# Minibinder substitutions against an anti-sigma factor antagonist

The target is an anti-sigma factor antagonist from Actinomycetes, or possibly one domain of it.

Target sequence: MHEASVDTNDDGALRVTLRGEIDFTNSTEIHKIITDAVSERRPAAVRVDLAGVTFMDSTGIGVLVDAMRVALAAQADFRVENPTRRMLDQLRTTGLLTAFGLE

Starting binder: SNAFEKVLKELKKVLKEEPSDKISPKAKKLIIELLELLKEDAKSPNFSSRLAAFLMIVGSNLFANEEIRKKMLELVMGDPKEGADNLIKVIEKQ

Predicted starting complex, target first:
């Protein structure tokens, strides 16, 4: 799907690239893409790249929370990378920056 | 059900009307009610989005207190029922 793609780096990390607006219209499919990739590839780390994300609501942030929980249950490290200033400010209000590796 | 959304809307209104770094008794009651509802939703596909919505509303008010911050992170990353119960205990002491 346009809003999400997955890649495996040479170091065994799963890179999840998100794009555009992440909300209830795409959250279920994005969750499935991430869950299936972690189950199939068993990565040492999951990294969610937000460079292309222009909008998230609570459902979109819920996708990140789910991704973190899936990674931790699979004993993988988890971080979020490259949020825009606006997304970073939004994530800061949740108190999740440390859990997401952003501070 | 829509009970979570109704209580969250009321909490947002209360926090907007009471701009303080302290949790008023009314806000505390609503926060505890939301945490109880999150426990009921622990296995729902809506859990993470509702948890995120809760955090977006209350995170900045609660995270100045380190004990609350630790228990909130335990809720987010661990067992929802145990995490919510422990966070409720800490909030009740405030």

All structures and effects here come from computation, not experiment.

## The binder's helix 3 and its neighbors

The first variant changes binder Ser60 to Pro and Met72 to Ile. Ser60, in helix 3, grazes target Thr93, while Met72, in helix 4, has no consistent contact. With these substitutions, the binder is predicted to bind more strongly, and the variant becomes the running best. Neither new residue adds a contact, but binder Leu73 now reaches target Thr98 and Ala99, and Val76 reaches target Met68. Binder Ser49 and Phe63 lose target Thr59 and Thr94, respectively. The gain may reflect a small shift in how the helices sit.

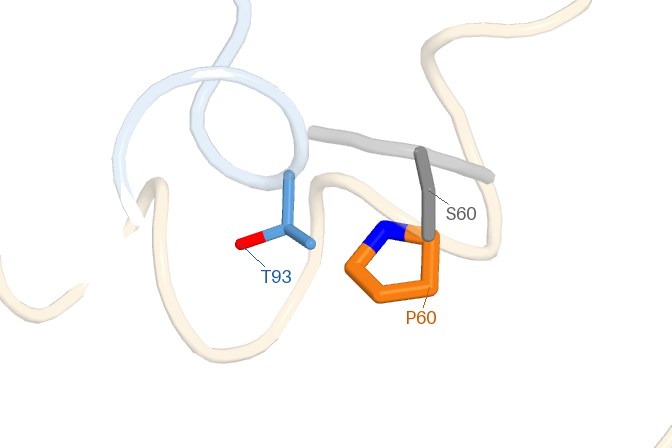
Ser60 to Pro beside target Thr93, with the old side chain gray, the new one orange and target residues blue. Each close-up shows one of several predicted models, with close polar atoms joined by dashes; the text goes by what most predictions agree on, which may be fewer bonds.

Next come Ser48 to Asp and Ala53 to Pro, both in helix 3. Ser48 lies against target Gly62, Val65 and Asp66, hydrogen bonding to Asp66, and Ala53 skims target Ser58. Predicted affinity drops sharply, and the binder cannot be placed reliably. Asp48 could repel target Asp66, and proline could distort the helix.

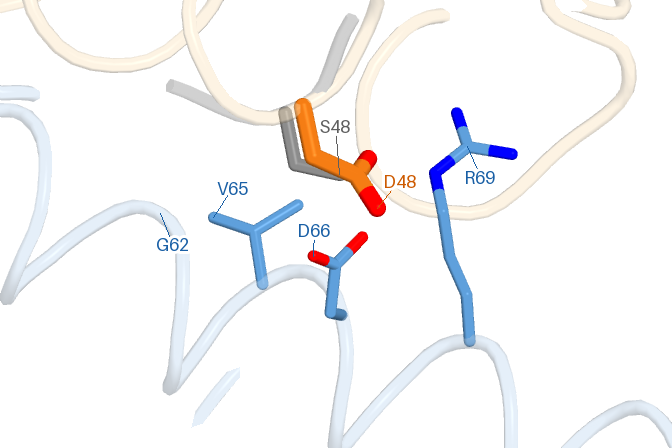
Ser48 to Asp, overlaid on the earlier pose, near target Gly62, Val65, Asp66 and Arg69.

Ala52 to His is paired with Leu75 to Met. Ala52 nestles against target Ser58 and Ile61, and Leu75, in helix 4, brushes target Arg69. The predicted consequence is much weaker binding, again without a trustworthy pose. Histidine may be too large for the space alanine fills, though Met75 could contribute.

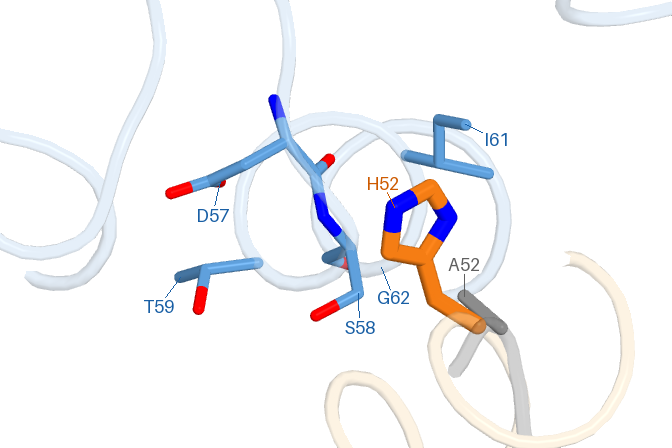
Ala52 to His, overlaid on the earlier pose, near target Asp57, Ser58, Thr59, Ile61 and Gly62.

## The target's Arg92 to Ala99 stretch and Arg69

Phe63 to Gln comes with Val76 to Ala. Phe63 rests on target Gly95, while Val76 contacts target Met68 and Leu96 and hydrogen bonds through its backbone to Arg69. This variant is expected to bind more strongly and becomes the running best, carrying the Pro60 and Ile72 substitutions with it.

Gln63 stays against Gly95 and adds hydrogen bonds to the backbone of target Arg92 and Thr93, which phenylalanine's ring cannot form. Ala76 keeps only the backbone bond, but binder Leu73 now reaches target Leu96, and Phe47 meets target Arg69. New polar bonds and a closer fit are both plausible explanations, and the pairing does not separate them.

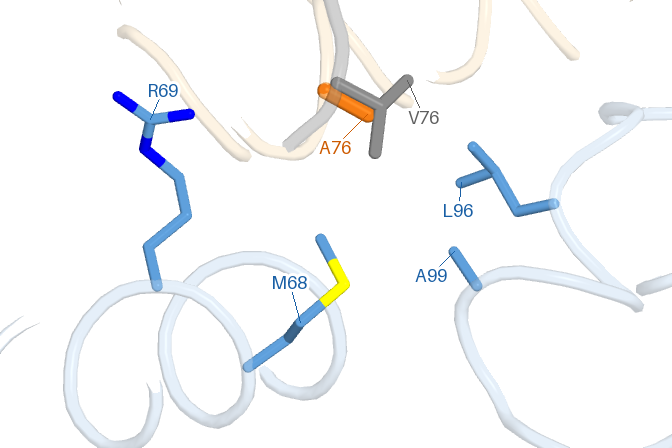
Val76 to Ala among target Met68, Arg69, Leu96 and Ala99.

Leu51 to His and Pro80 to Ser alter two peripheral residues: Leu51 in helix 3 grazes target Val65, and Pro80 in helix 5 grazes target Arg69. Computed affinity falls steeply. Ser80 gains a hydrogen bond to Arg69, but binder Phe47 loses that arginine and Ser48 fits less closely against target Asp66. Leucine and proline may support the binder's shape more than their light contacts suggest.

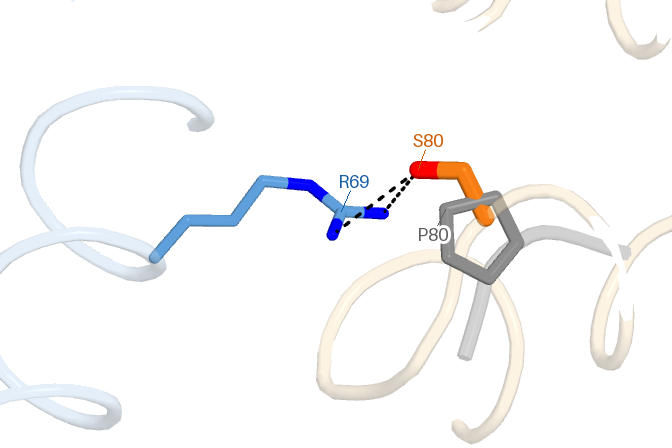
Pro80 to Ser beside target Arg69.

The next variant has Met56 to Phe and Leu73 to Phe. Met56 spans target Ser58, Ile61 and Gln90, and Leu73 covers target Leu96, Thr98 and Ala99. The modelled result is greatly weakened binding. Phe56 retains only Gln90, Phe73 loses Leu96, and binder Ala52 leaves target Ser58. Rigid rings probably follow these surfaces less well than aliphatic chains.

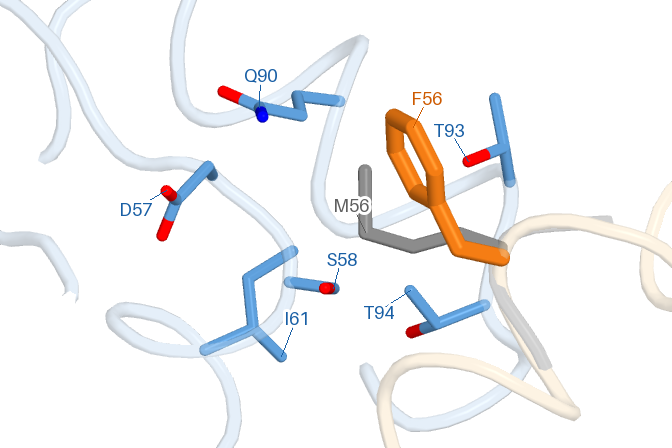
Met56 to Phe near target Asp57, Ser58, Ile61, Gln90, Thr93 and Thr94.

Phe47 to Asp and Pro80 to Gly both concern target Arg69, which Phe47 lies against from helix 3 and Pro80 just reaches. So edited, the binder is predicted to bind less strongly. Despite its opposite charge, Asp47 forms no lasting contact. Arg69 hydrogen bonds to binder Ser48 and the Leu75 backbone but loses the Gly78 backbone. The aromatic ring may help position this arginine, and glycine may loosen helix 5.

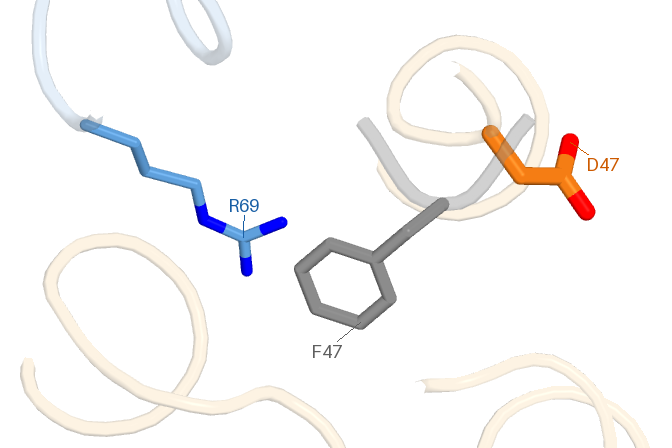
Phe47 to Asp beside target Arg69.

Pro60 to Ala is combined with Ala76 to His. Pro60 by now sits against target Thr93, and Ala76 makes its backbone bond to target Arg69. Predicted affinity is roughly maintained, and the running best stays. His76 keeps that bond, adds one to the target's Thr94 backbone and contacts Leu96. Ala60 only skims Thr93, however, and binder Phe47, Ser48 and Leu55 each lose some packing, so gains and losses may cancel.

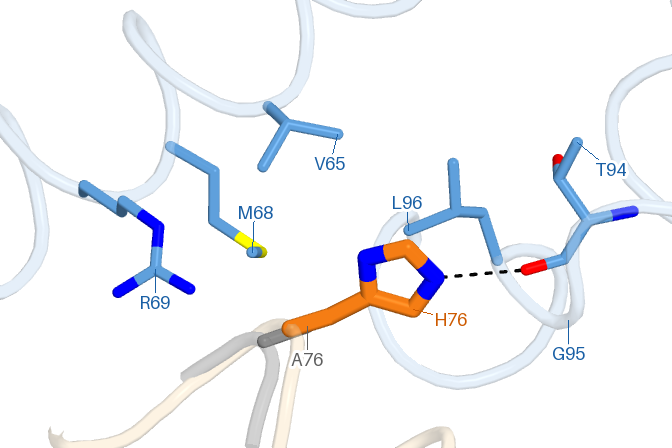
Ala76 to His among target Val65, Met68, Arg69, Thr94, Gly95 and Leu96.

Gln63 to Glu accompanies Leu73 to Phe. Gln63 bonds to the backbone of target Arg92 and Thr93, and Leu73 covers target Leu96, Thr98 and Ala99. The computed consequence is weaker binding. Glu63 touches Thr93 but loses the hydrogen bonds, as fits a carboxylate that cannot donate to backbone carbonyls. Phe73 again misses Leu96.

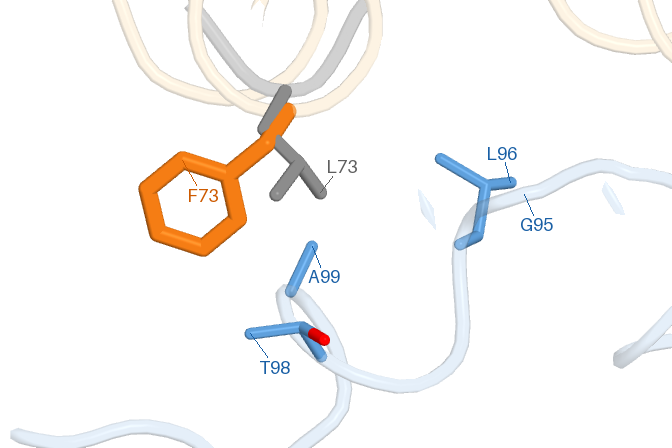
Leu73 to Phe near target Gly95, Leu96, Thr98 and Ala99.

Pro60 to Gln and Leu75 to Gln replace the residues resting on target Thr93 and brushing target Arg69, respectively. This binder is expected to bind less strongly. Gln60 forms a backbone-to-backbone hydrogen bond with Thr93, Gln75 remains peripheral, and binder Leu73 loses target Leu96. The new bond apparently does not make up for the lost nonpolar contact.

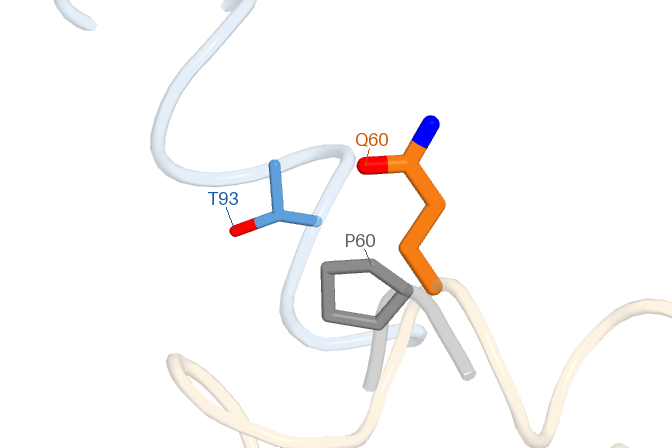
Pro60 to Gln beside target Thr93.

Met56 to Asn and Leu73 to His change the residue spanning target Ser58, Ile61 and Gln90 and the one covering target Leu96, Thr98 and Ala99. Modelled affinity decreases greatly. Asn56 gives up all of methionine's partners and merely grazes target Thr93 and Thr94, while His73 misses Leu96, as phenylalanine does. Both sites seem to prefer aliphatic side chains.

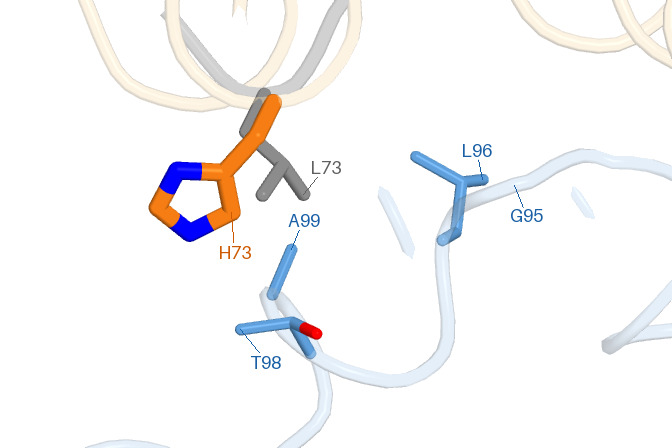
Leu73 to His near target Gly95, Leu96, Thr98 and Ala99.

## The target's Ser58 to Leu72 helix and the patch beside it

Ala52 to Ser is paired with Met77 to Trp. Ala52 meets target Ser58 and Ile61, and Met77, in helix 4, meets target Met68, Leu72 and Ala99. The predicted result is preserved binding, so neither substitution is carried forward. Both residues keep their partners, and Ser52 adds a hydrogen bond to the target's Gly62 backbone, though binder Ser48 loses packing against target Asp66. Serine is probably small enough for its site, while position 77 seems to have room for a ring.

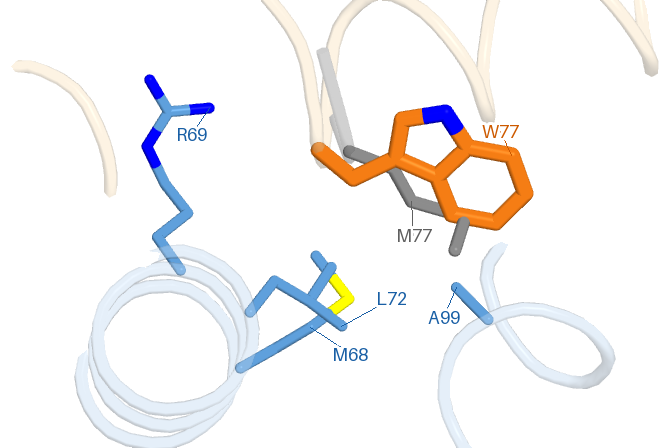
Met77 to Trp among target Met68, Arg69, Leu72 and Ala99.

Next are Leu55 to Glu and Ala76 to Asp. Leu55, in helix 3, lies against target Thr94 and Leu96, and Ala76 bonds through its backbone to target Arg69. With these changes, the binder is predicted to bind far less strongly. It adopts a different pose, in which both acids form salt bridges with Arg69. Burying charge near target Leu96 is probably too costly for the original arrangement to survive.

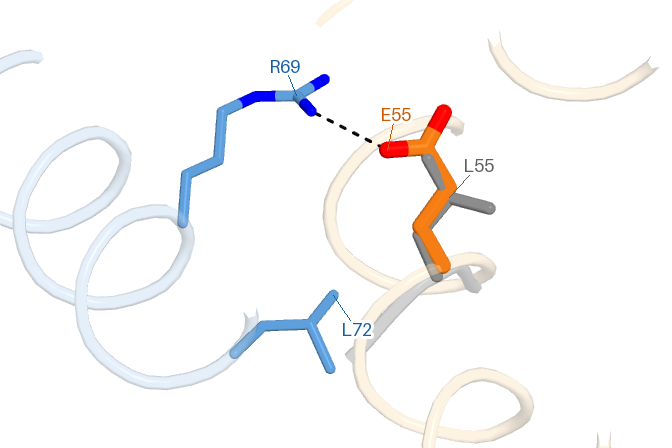
Leu55 to Glu near target Arg69 and Leu72, with the old binder overlaid on the new pose.

Leu75 to Trp comes with Met77 to Trp. Leu75 skims target Arg69, and Met77 contacts target Met68, Leu72 and Ala99. Computed affinity drops sharply. Trp77 keeps those partners and Trp75 gains a backbone bond to Arg69, but binder Phe47, Ser48 and Leu73 each lose packing. Since Trp77 is tolerated alongside Ser52, suspicion falls on Trp75 or on the combined bulk.

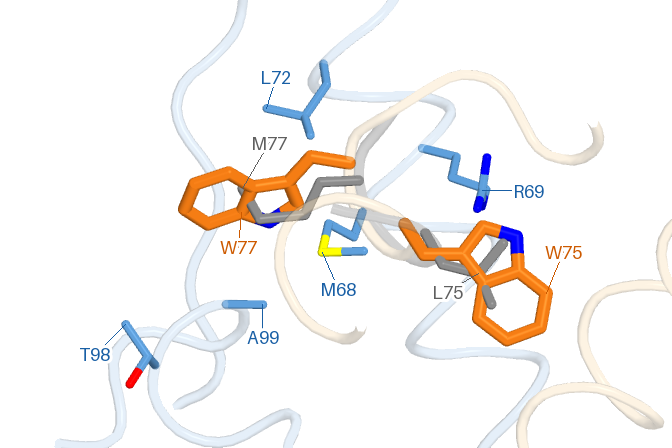
Met77 to Trp and Leu75 to Trp near target Met68, Arg69, Leu72, Thr98 and Ala99.

Phe47 to Val and Ala76 to Arg both alter partners of target Arg69, which meets the former's ring and the latter's backbone. The expected consequence is much weaker binding, with no dependable pose. Arg76 would bring a long, positive side chain close to Arg69, and valine may be too short to stand in for the ring.

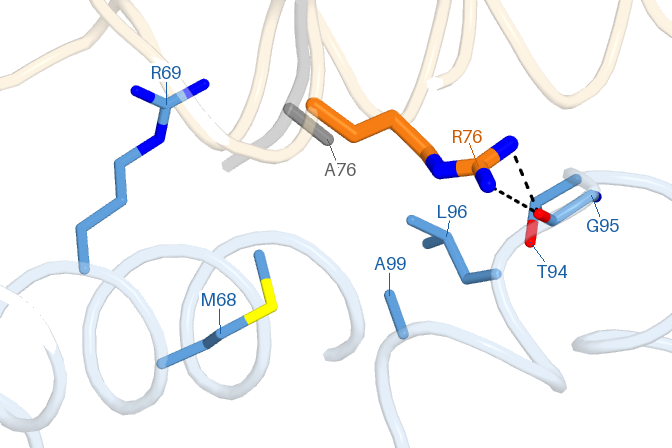
Ala76 to Arg near target Met68, Arg69, Thr94, Gly95, Leu96 and Ala99.

Leu55 to Gln is combined with Gln63 to Glu. Leu55 contacts target Thr94 and Leu96, and Gln63 bonds to the backbone of target Arg92 and Thr93. This binder is predicted to bind far less strongly. Gln55 keeps leucine's partners and adds a hydrogen bond to the Thr94 backbone, but Glu63 has no stable contact, and binder Phe47, Ser48 and Ala52 lose packing. Both the missing amide at 63 and the added polarity at 55 may be costly.

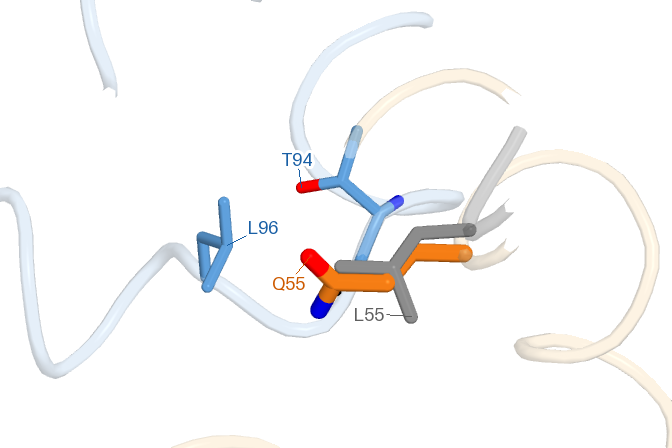
Leu55 to Gln beside target Thr94 and Leu96.

Leu51 to Glu and Pro80 to His replace the residues grazing target Val65 and Arg69, respectively. Modelled affinity decreases. Glu51 stays peripheral, and His80 lies against Arg69 and hydrogen bonds to it. As in the Ser80 variant, binder Phe47 loses Arg69 and Ser48 loses packing against target Asp66, suggesting that the new bond displaces existing contacts.

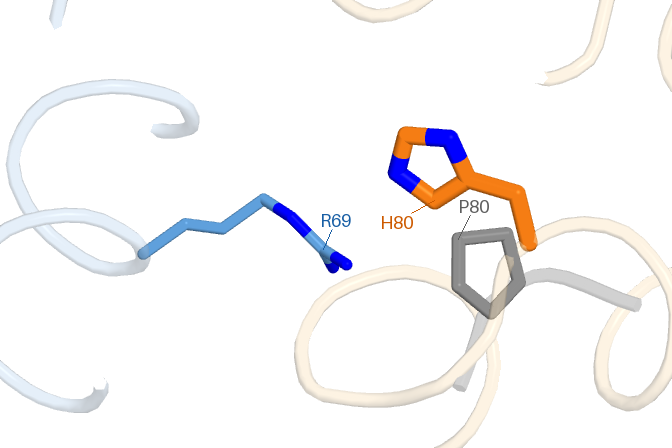
Pro80 to His beside target Arg69.

## What the target wants from a binder

The best design carries Ser60 to Pro, Phe63 to Gln, Met72 to Ile and Val76 to Ala. It is predicted to bind far better than the start, with a confidently modelled interface.

Final binder: SNAFEKVLKELKKVLKEEPSDKISPKAKKLIIELLELLKEDAKSPNFSSRLAAFLMIVGPNLQANEEIRKKILELAMGDPKEGADNLIKVIEKQ

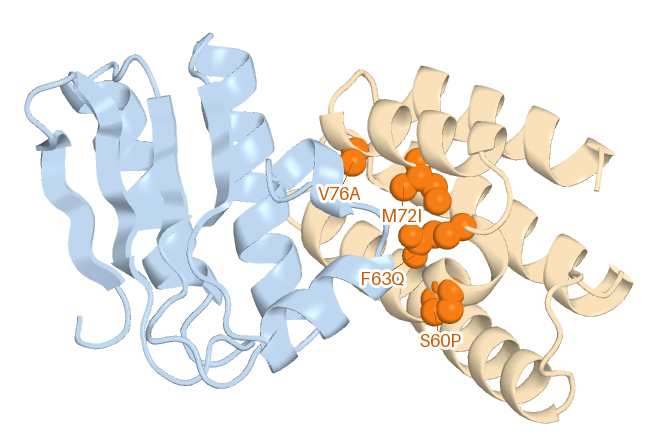
The final complex, with the target pale blue, the binder pale orange and side chains that differ from the start as orange spheres.

Substitutions come in pairs here, so individual preferences are inferences. On binder helix 3, the predictions favor small residues at 48 and 52 against the target's Ser58 to Asp66 stretch, with Ser48 hydrogen bonding to Asp66. They favor aliphatic Leu55 against target Thr94 and Leu96, flexible Met56 across target Ser58, Ile61 and Gln90, and compact Pro60 at target Thr93. Position 63 suits a neutral amide that can bond to the target's Arg92 and Thr93 backbone.

On helix 4, they favor Leu73 for its reach to target Leu96, an uncharged residue such as alanine at 76, and a large hydrophobic residue at 77 against target Met68, Leu72 and Ala99. Target Arg69 appears best held by binder Phe47 and the backbones of Ala76 and Gly78.

The predictions disfavor acids at binder positions 47, 48, 55 and 63, either charge at 76, rings at 52, 56 and 73, and proline at 53. Binder Leu51, Leu75 and Pro80 seem best left alone despite their light contacts. An extra hydrogen bond or salt bridge to target Arg69 does not raise predicted affinity in variants that give up packing.